Student: The target is an HTH arsR-type domain-containing protein, with this sequence: MSALHPDLAQMSVDKVLAALGHPIRLAVVRTLAAHGETYCGAIDTGASPSTMTTHWRILRESGVTSQRLDGRRHYMSLRRDDLDALCPGLLDAVLAAPTGDLSR

The binder is a nanobody, and it starts as: EVQLVESGGGVVQPGGSLRLSCAASGFISSNSYMSWVRQAPGKGPEWVSSIEGAVGLKLYADSVKGRFTISRDNSKNTLYLQMNSLRPEDTALYYCARDDIYTGPGYFDVSSQGTLVTVSS

The two are predicted to dock like this:
Amino acid sequence: MSALHPDLAQMSVDKVLAALGHPIRLAVVRTLAAHGETYCGAIDTGASPSTMTTHWRILRESGVTSQRLDGRRHYMSLRRDDLDALCPGLLDAVLAAPTGDLSR
Amino acid sequence: EVQLVESGGGVVQPGGSLRLSCAASGFISSNSYMSWVRQAPGKGPEWVSSIEGAVGLKLYADSVKGRFTISRDNSKNTLYLQMNSLRPEDTALYYCARDDIYTGPGYFDVSSQGTLVTVSS
């Protein structure tokens, strides 16, 4: 049961774009795309645990990720099919975008 | 054309340390996702650790967390794996790879040939 995840009908492009508008959250999305479902505690960004808890919530509440509880571990995965249904091509474009400074 | 060449393998005693290097020839994007994978004799491949190129987000398998440290130096196009507190079960052929995040989880579009790490007394 995904009680803390929006249904597809509750998702919106503006909330998804806002959730993706942070370097750490983008790195998490790339990680989930490359690795698949990942235990939240295995992800080391160098940020504090409280900061990461906020990032997990933003990603979950926007519908970018879903979480599954297994024992004491929360596992995240991308809601790729729902993101593709909401805005075809958005996720692929985000994954393809360079993350460094694009200015000269 | 990107090619990956690893080095640093060898024989160590339990509790010892080794540092593996993986040098890339050619361009590697800052948004690339790089991994270390190992294969013990008679076993299938086992993912060890990955690093994301932009912010340096790191992942570790449970079996190595706290003992291994992945890093990358983008200025040298080099990926590293610092292996501490080595155990006999860490014995394997270790190779590095670039993940193909567009095709899906677990796909690599380029990988190295591997360097043998043997942990025995």
């Amino acid at each position: 049961m995904s009680a803390l995840h929006p249904d597809l009908a509750q998702m919106s492009v503006d909330k998804v774009l806002a959730a993706l508008g942070h370097p750490i959250r983008l790195a998490v999305v790339r990680t989930l795309a490359a690795h698949g479902e990942t235990y939240c505690g295995a992800i080391d960004t160098g940020a504090s645990p409280s900061t990461m808890t906020t990032h997990w919530r933003i990603l979950r509440e926007s519908g970018v990720t879903s979480q599954r509880l297994d024992g004491r571990r929360h596992y995240m995965s991308l809601r790729r099919d729902d993101l593709d249904a909401l805005c075809p091509g958005l996720l692929d474009a985000v994954l393809a975008a360079p993350t460094g400074d694009l200015s000269r | 054309e990107v090619q990956l060449v690893e080095s640093g393998g060898g024989v160590v005693q339990p509790g010892g340390s080794l540092r593996l290097s993986c040098a890339a020839s050619g361009f590697i994007s800052s948004n690339s996702y790089m991994s270390w994978v190992r294969q013990a004799p008679g076993k299938g491949p086992e993912w060890v650790s990955s690093i994301e190129g932009a912010v340096g987000l790191k992942l570790y398998a449970d079996s190595v967390k706290g003992r291994f440290t992945i890093s990358r130096d983008n200025s040298k196009n080099t990926l590293y794996l610092q292996m501490n507190s080595l155990r006999p079960e860490d014995t394997a052929l270790y190779y590095c790879a670039r993940d193909d995040i567009y095709t899906g989880p677990g796909y690599f579009d380029v990988s190295s040939q591997g360097t043998l790490v043997t942990v025995s007394s």

Where do they meet?

Tutor: The structures and binding changes here are a model's predictions, not measurements. Numbering runs sequentially along each chain, without an antibody scheme.

The site centres on the target's helical stretch from P23 to H35. Binder Y33 lies against it, and binder E52 forms a salt bridge with its R30. Binder L57 and L59 span from that helix to the patch around target I43. On another side, I101 and Y102 of the binder's CDR3 loop reach target L95. Each round alters the parent, meaning the best design so far.

Student: What does S30T do in the binder's CDR1?

Tutor: Predicted affinity is about the same, so the parent stays. Serine hydrogen-bonds to target T99, while threonine only grazes it. That bond appears to be dispensable.

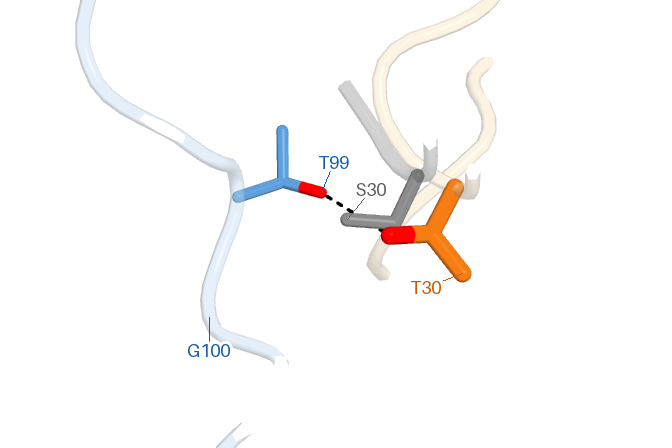
Binder S30T beside target T99 and G100, with the old side chain gray, the new one orange and target residues blue. Each close-up shows one of several predicted models, with close polar atoms joined by dashes; only those that persist from model to model count as bonds in the text.

Student: What about N31M, Y33T and K58F together?

Tutor: Predicted affinity is far lower. In the parent, binder N31 touches target R30 and hydrogen-bonds to the A97 backbone, binder Y33 rests on target T31 and A34, and binder K58 pairs its backbone with target D44. The variant has no reliable placement. Losing the aromatic ring could matter, but the three substitutions can't be separated.

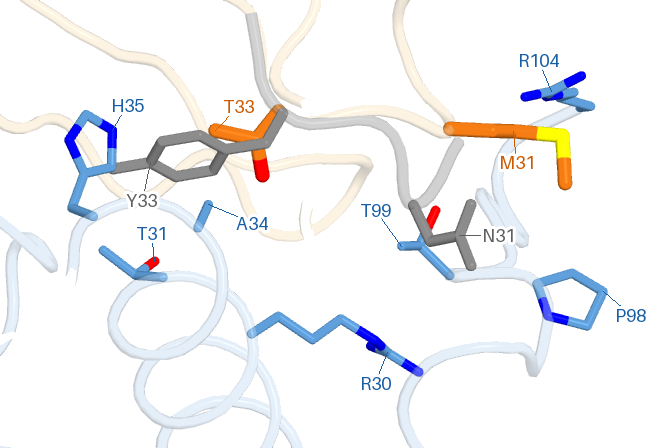
Binder N31M and Y33T, with target residues including R30, T31 and A34.

Student: And Y33F with G56K and L59W?

Tutor: This also gives far lower predicted affinity, with no trustworthy bound structure. Phenylalanine removes the hydroxyl of binder Y33, and lysine adds a long chain where binder G56 skims target D44. Binder L59 nestles among target T31, H35, T38, A42 and I43, where tryptophan may be too bulky, though any of the three could be responsible.

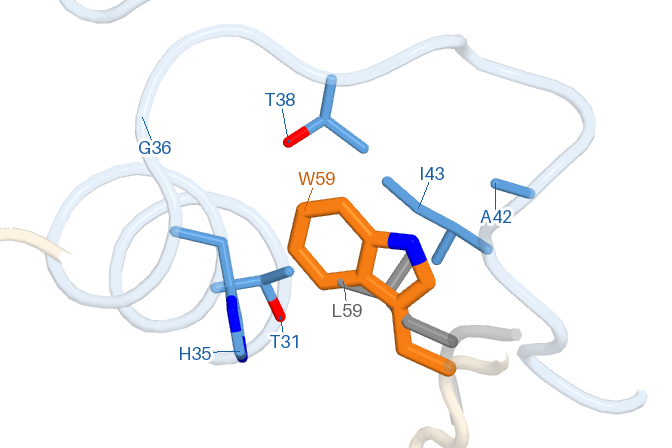
Binder L59W, with target T31, H35, G36, T38, A42 and I43.

Student: How does L57Q, in CDR2, fare alone?

Tutor: It lowers predicted affinity sharply. The leucine sits against target A27, V28, T31, I43 and T45, a surface rich in methyl groups. The glutamine variant can't be placed with confidence. A likely reason is that its amide would shed water without finding good hydrogen-bond partners there.

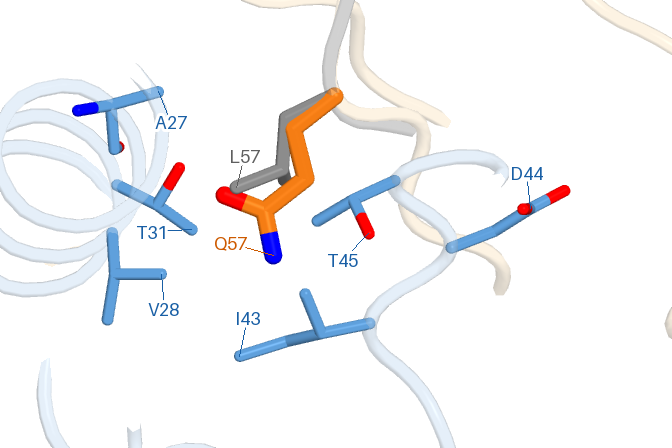
Binder L57Q laid onto the parent's pose, with target residues including A27, V28 and I43.

Student: What happens next door with K58N?

Tutor: Predicted affinity is lower. The backbone hydrogen bond to target D44 disappears, leaving the asparagine only brushing target A42, I43 and D44. Binder N31 also loses its bond to target A97. Asparagine has the same backbone atoms as lysine, so the effect is probably indirect, perhaps through how the binder sits.

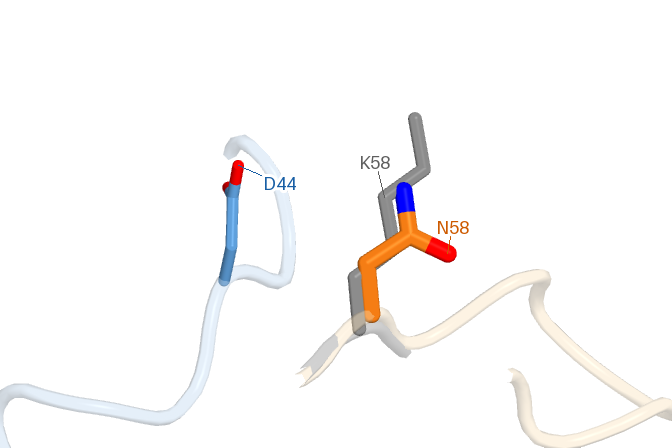
Binder K58N beside target D44.

Student: Does adding a charge with N31D change anything?

Tutor: Predicted affinity is essentially unchanged, and the substitution isn't kept. The asparagine's contacts with target R30 and A97 give way to a salt bridge with target R104, while binder L57 loses touch with target T31. The gain and losses may cancel.

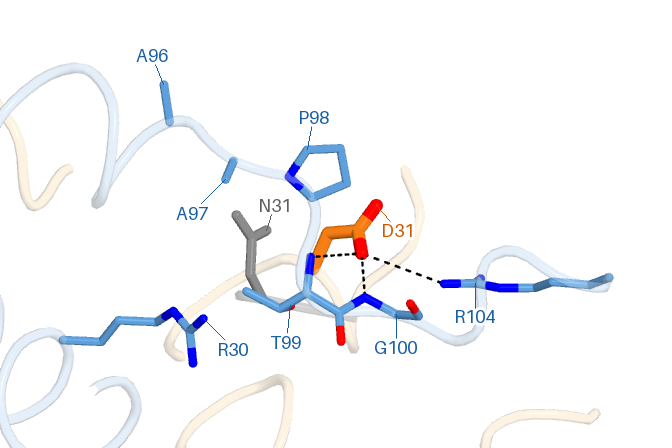
Binder N31D, with target residues including R30, A97 and R104.

Student: Suppose a round combines V55E, L59I and Y102W.

Tutor: Then predicted affinity is much lower, and the binding geometry is uncertain. A charge replaces binder V55, which touches the nonpolar ring of target P23. Isoleucine moves the branch point of the closely surrounded binder L59. Tryptophan enlarges binder Y102, which lies on target L95 and A96. Each could plausibly contribute.

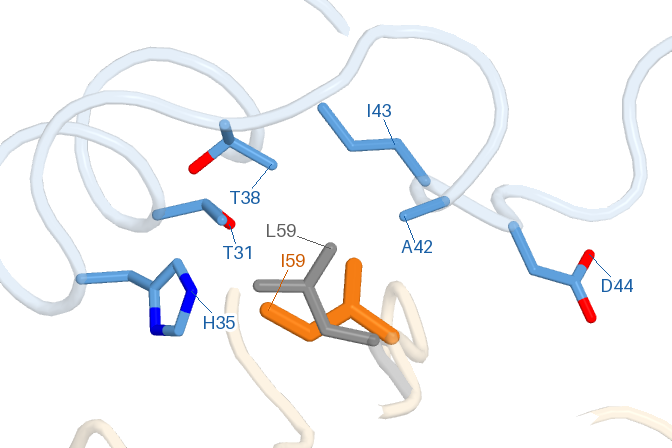
Binder L59I laid onto the parent's pose, with target residues including H35, T38 and I43.

Student: What about G106L in CDR3?

Tutor: It leaves predicted affinity about level, so glycine stays. Leucine keeps the backbone hydrogen bond with target A34 and adds contact with target H35. There seems to be room for a side chain here, but little reward for this one.

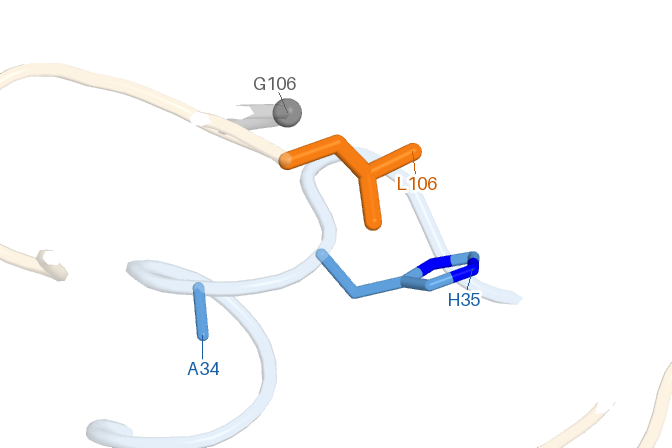
Binder G106L beside target A34 and H35.

Student: And L59K, Y102V and G106Q as a set?

Tutor: Far lower predicted affinity results, and no dependable complex emerges. Lysine would bring a charge into the largely nonpolar space around binder L59, which is a reasonable suspect. However, the binder residues facing target L95 and A34 change too, so this round can't judge any one substitution.

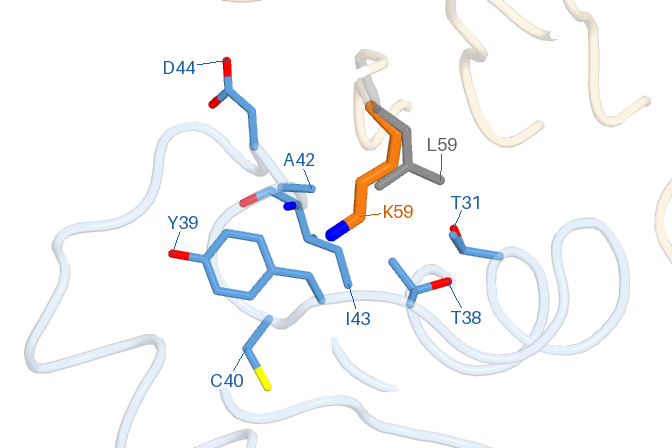
Binder L59K laid onto the parent's pose, with target residues including T31, T38 and I43.

Student: Back in CDR1, what does S30Q do?

Tutor: Predicted affinity hardly moves, and the starting design remains the parent. Glutamine gives up the bond to target T99 and only skims target G100, while binder I101 gains contact with target R30. As with threonine, the position looks tolerant.

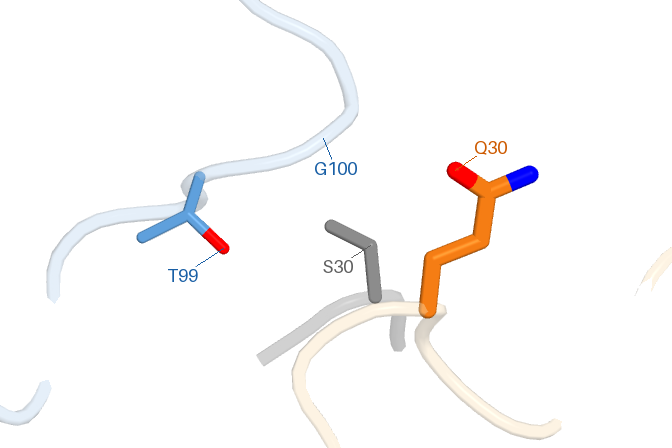
Binder S30Q beside target T99 and G100.

Student: How does Y102W do by itself?

Tutor: Its predicted affinity is lower. Tryptophan still lies on target L95 and A96 and reaches D92, but loses tyrosine's hydrogen bond to the L95 backbone. Elsewhere, binder Y33 gains contact with target H35, and target A42 trades contact with binder L59 for a backbone bond to binder Y60. Those distant shifts suggest that the larger ring alters the overall fit.

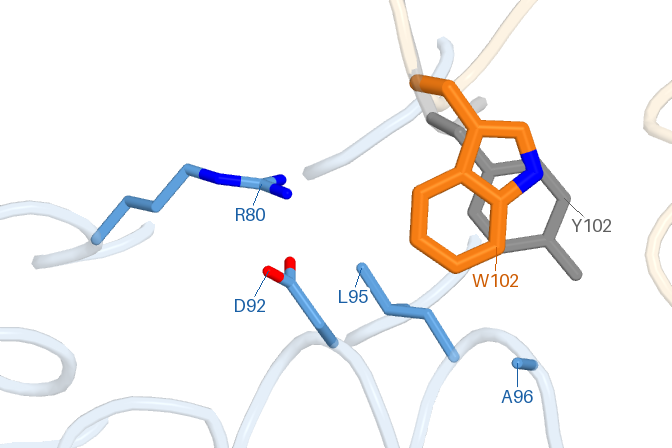
Binder Y102W, with target R80, D92, L95 and A96.

Student: What about I28T in CDR1?

Tutor: Predicted affinity is higher, and this variant becomes the parent. Neither residue makes steady contact with the target. Nearby, binder N31 switches its hydrogen bond from target A97 to T99, and binder I101 gains contact with target R30. Threonine may change how the loop settles, but direct contacts don't explain the gain.

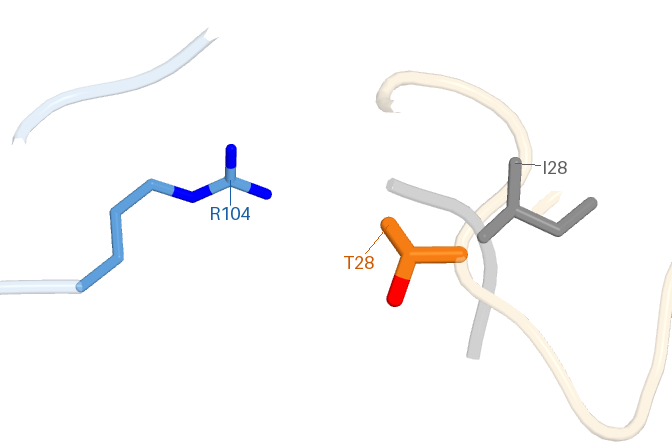
Binder I28T, with target R104.

Student: On that parent, what do A54T, V55Y and K58N do?

Tutor: They make predicted affinity far lower. The threonine adds target R30 to its T99 contact, the tyrosine adds target I24 to P23 and A27, and binder Y60 bonds to the backbone of target A42. But binder L57 loses target T31, binder L59 loses target T38, and binder S30 loses a bond to target T99. Extra bulk may be unseating the leucines. K58N, unfavorable alone earlier, keeps its bond to target D44 here, so that bond is no guarantee.

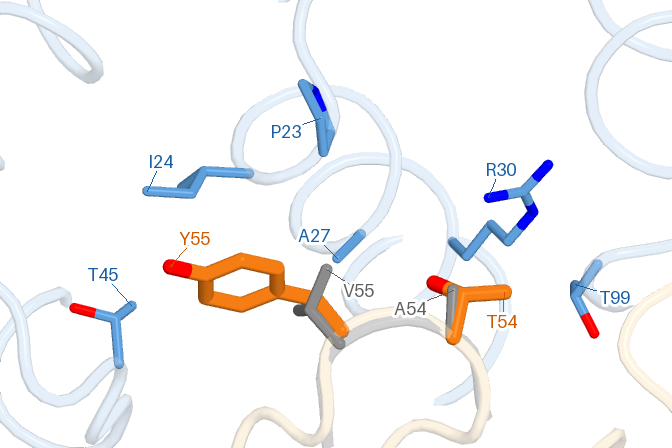
Binder V55Y and A54T, with target residues including P23, I24, R30 and T99.

Student: And Y102V on its own?

Tutor: Predicted affinity comes out higher, so Y102V joins I28T in the parent. Valine keeps contact with target L95 and A96 and adds D92, although binder K65 loses a bond to target G41 and binder D99 loses contact with target A34. Tryptophan reaches the same three residues with the opposite result, so compact shape probably matters more than reach. Notice that this substitution is also in the unfavorable set with L59K and G106Q: a combination can hide a useful member.

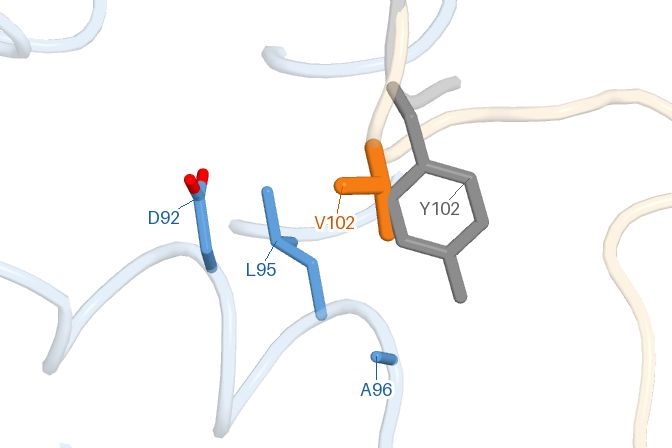
Binder Y102V, with target D92, L95 and A96.

Student: What follows from E52L in CDR2?

Tutor: Much lower predicted affinity. The glutamate lies against target A27 and R30 and pairs with the arginine's positive charge. Leucine can't form that salt bridge, which probably explains why the variant has no convincing placement.

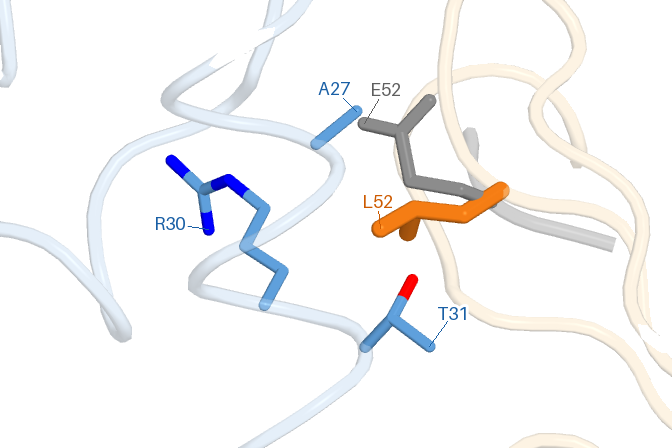
Binder E52L, with target A27, R30 and T31.

Student: How about P105N in CDR3?

Tutor: There is no appreciable change in predicted affinity, and proline stays. Its ring rests on target H35 and G36, whereas asparagine makes a backbone hydrogen bond with target A33, which binder I101 stops touching. It looks like an even trade.

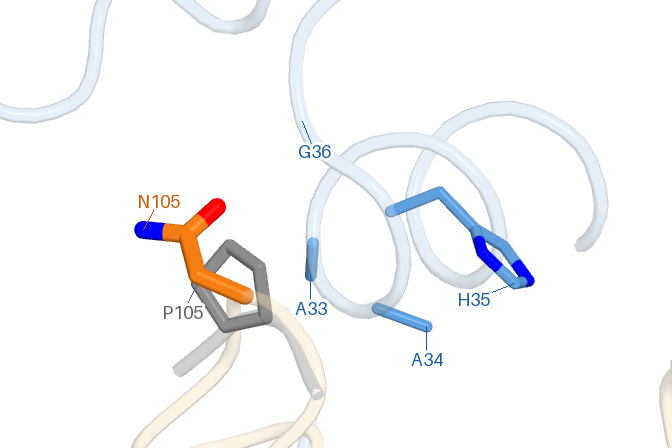
Binder P105N, with target A33, A34, H35 and G36.

Student: What if K58S, I101W and G106W come together?

Tutor: Predicted affinity is far lower. All three positions keep their contacts, and binder W106 adds packing and a hydrogen bond with target H35. Yet binder V102 loses target D92, L95 and A96 entirely. Two large rings may pry CDR3 off that patch, though the serine could contribute too.

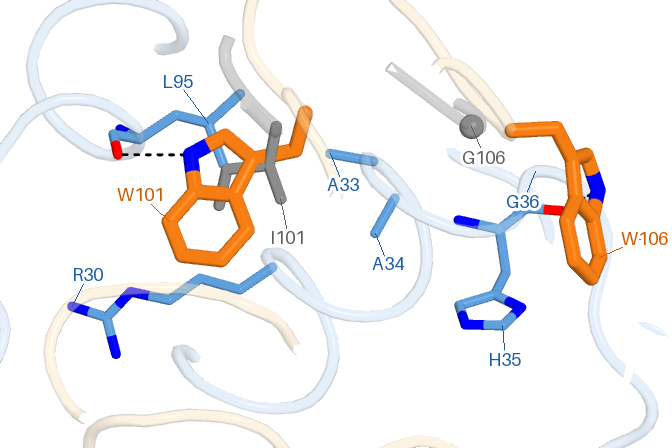
Binder I101W and G106W, with target residues including R30, A34, H35 and L95.

Student: What does G104Q do in the same loop?

Tutor: It lowers predicted affinity. Glycine lightly touches target A33, and glutamine finds no lasting partner. Binder I101 loses target A33 and L95, and binder V102 loses target D92. Glycine permits backbone angles that other residues resist, so it may help the loop present those neighbours.

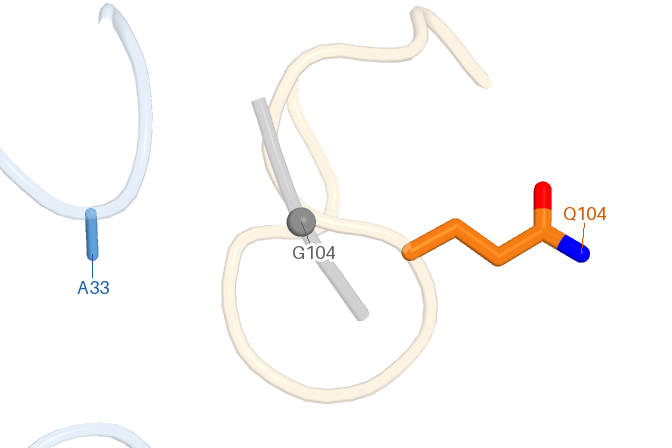
Binder G104Q beside target A33.

Student: And S29F, G53H and F108Y together?

Tutor: Predicted affinity is higher, and all three are kept. Binder G53 has no steady target contact, but histidine there lies against target R30 and T99. Binder N31 gains a bond to the backbone of target T99, while binder I101 loses target A33. Binder positions 29 and 108 make no steady contact before or after. The histidine is the most visible explanation, but indirect help from the other two can't be excluded.

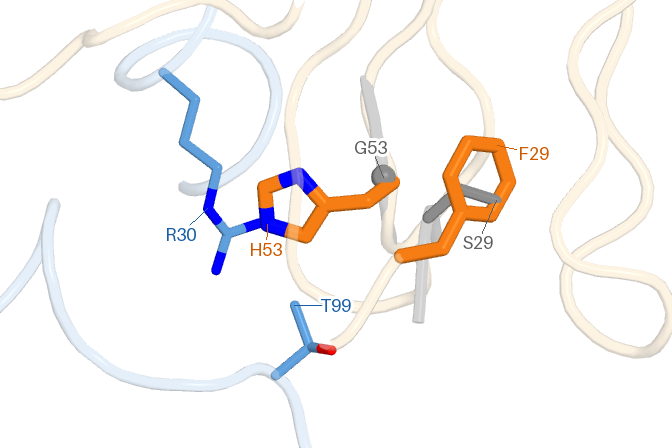
Binder G53H and S29F, with target R30 and T99.

Student: Which design is best overall?

Tutor: The one carrying I28T, S29F, G53H, Y102V and F108Y. Its predicted affinity is far higher than the starting design's, and its interface is modelled with confidence. Its sequence is: EVQLVESGGGVVQPGGSLRLSCAASGFTFSNSYMSWVRQAPGKGPEWVSSIEHAVGLKLYADSVKGRFTISRDNSKNTLYLQMNSLRPEDTALYYCARDDIVTGPGYYDVSSQGTLVTVSS

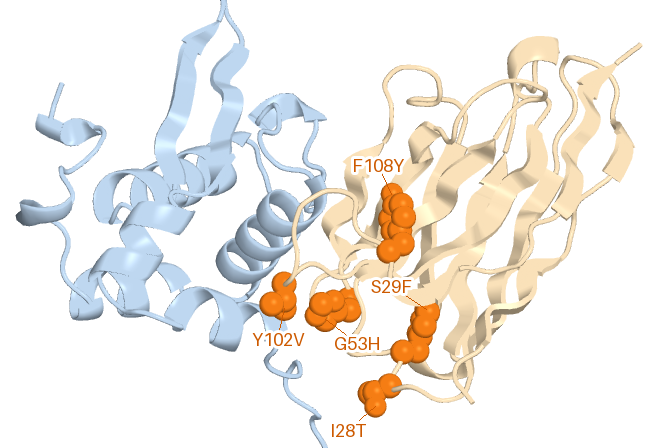
The whole final complex, with the target pale blue, the binder pale orange and side chains that differ from the start as orange spheres.

Student: So what does this target want from a binder?

Tutor: The predictions favor an acidic side chain at binder 52, facing target R30, and a nonpolar one such as leucine at binder 57, against target A27, V28 and I43. Single substitutions support both. They also favor keeping binder Y33 and L59 around target H35, although that evidence comes only from combinations, and lysine over asparagine at binder 58, beside target D44.

In CDR3, they favor compact hydrophobic residues, I101 and V102, against target L95, with glycine at binder 104. Histidine at binder 53, reaching target R30 and T99, belongs to a favorable set, and threonine at binder 28 seems to help indirectly. Binder positions 30, 31, 105 and 106 tolerate the single substitutions tried, without benefit.

For higher predicted affinity, avoid breaking the salt bridge, putting polar groups on the leucines' patch, or loading CDR3 with tryptophan. Bulky side chains that add contacts tend to fare poorly when existing packing around target T31, T38 or L95 is lost in exchange.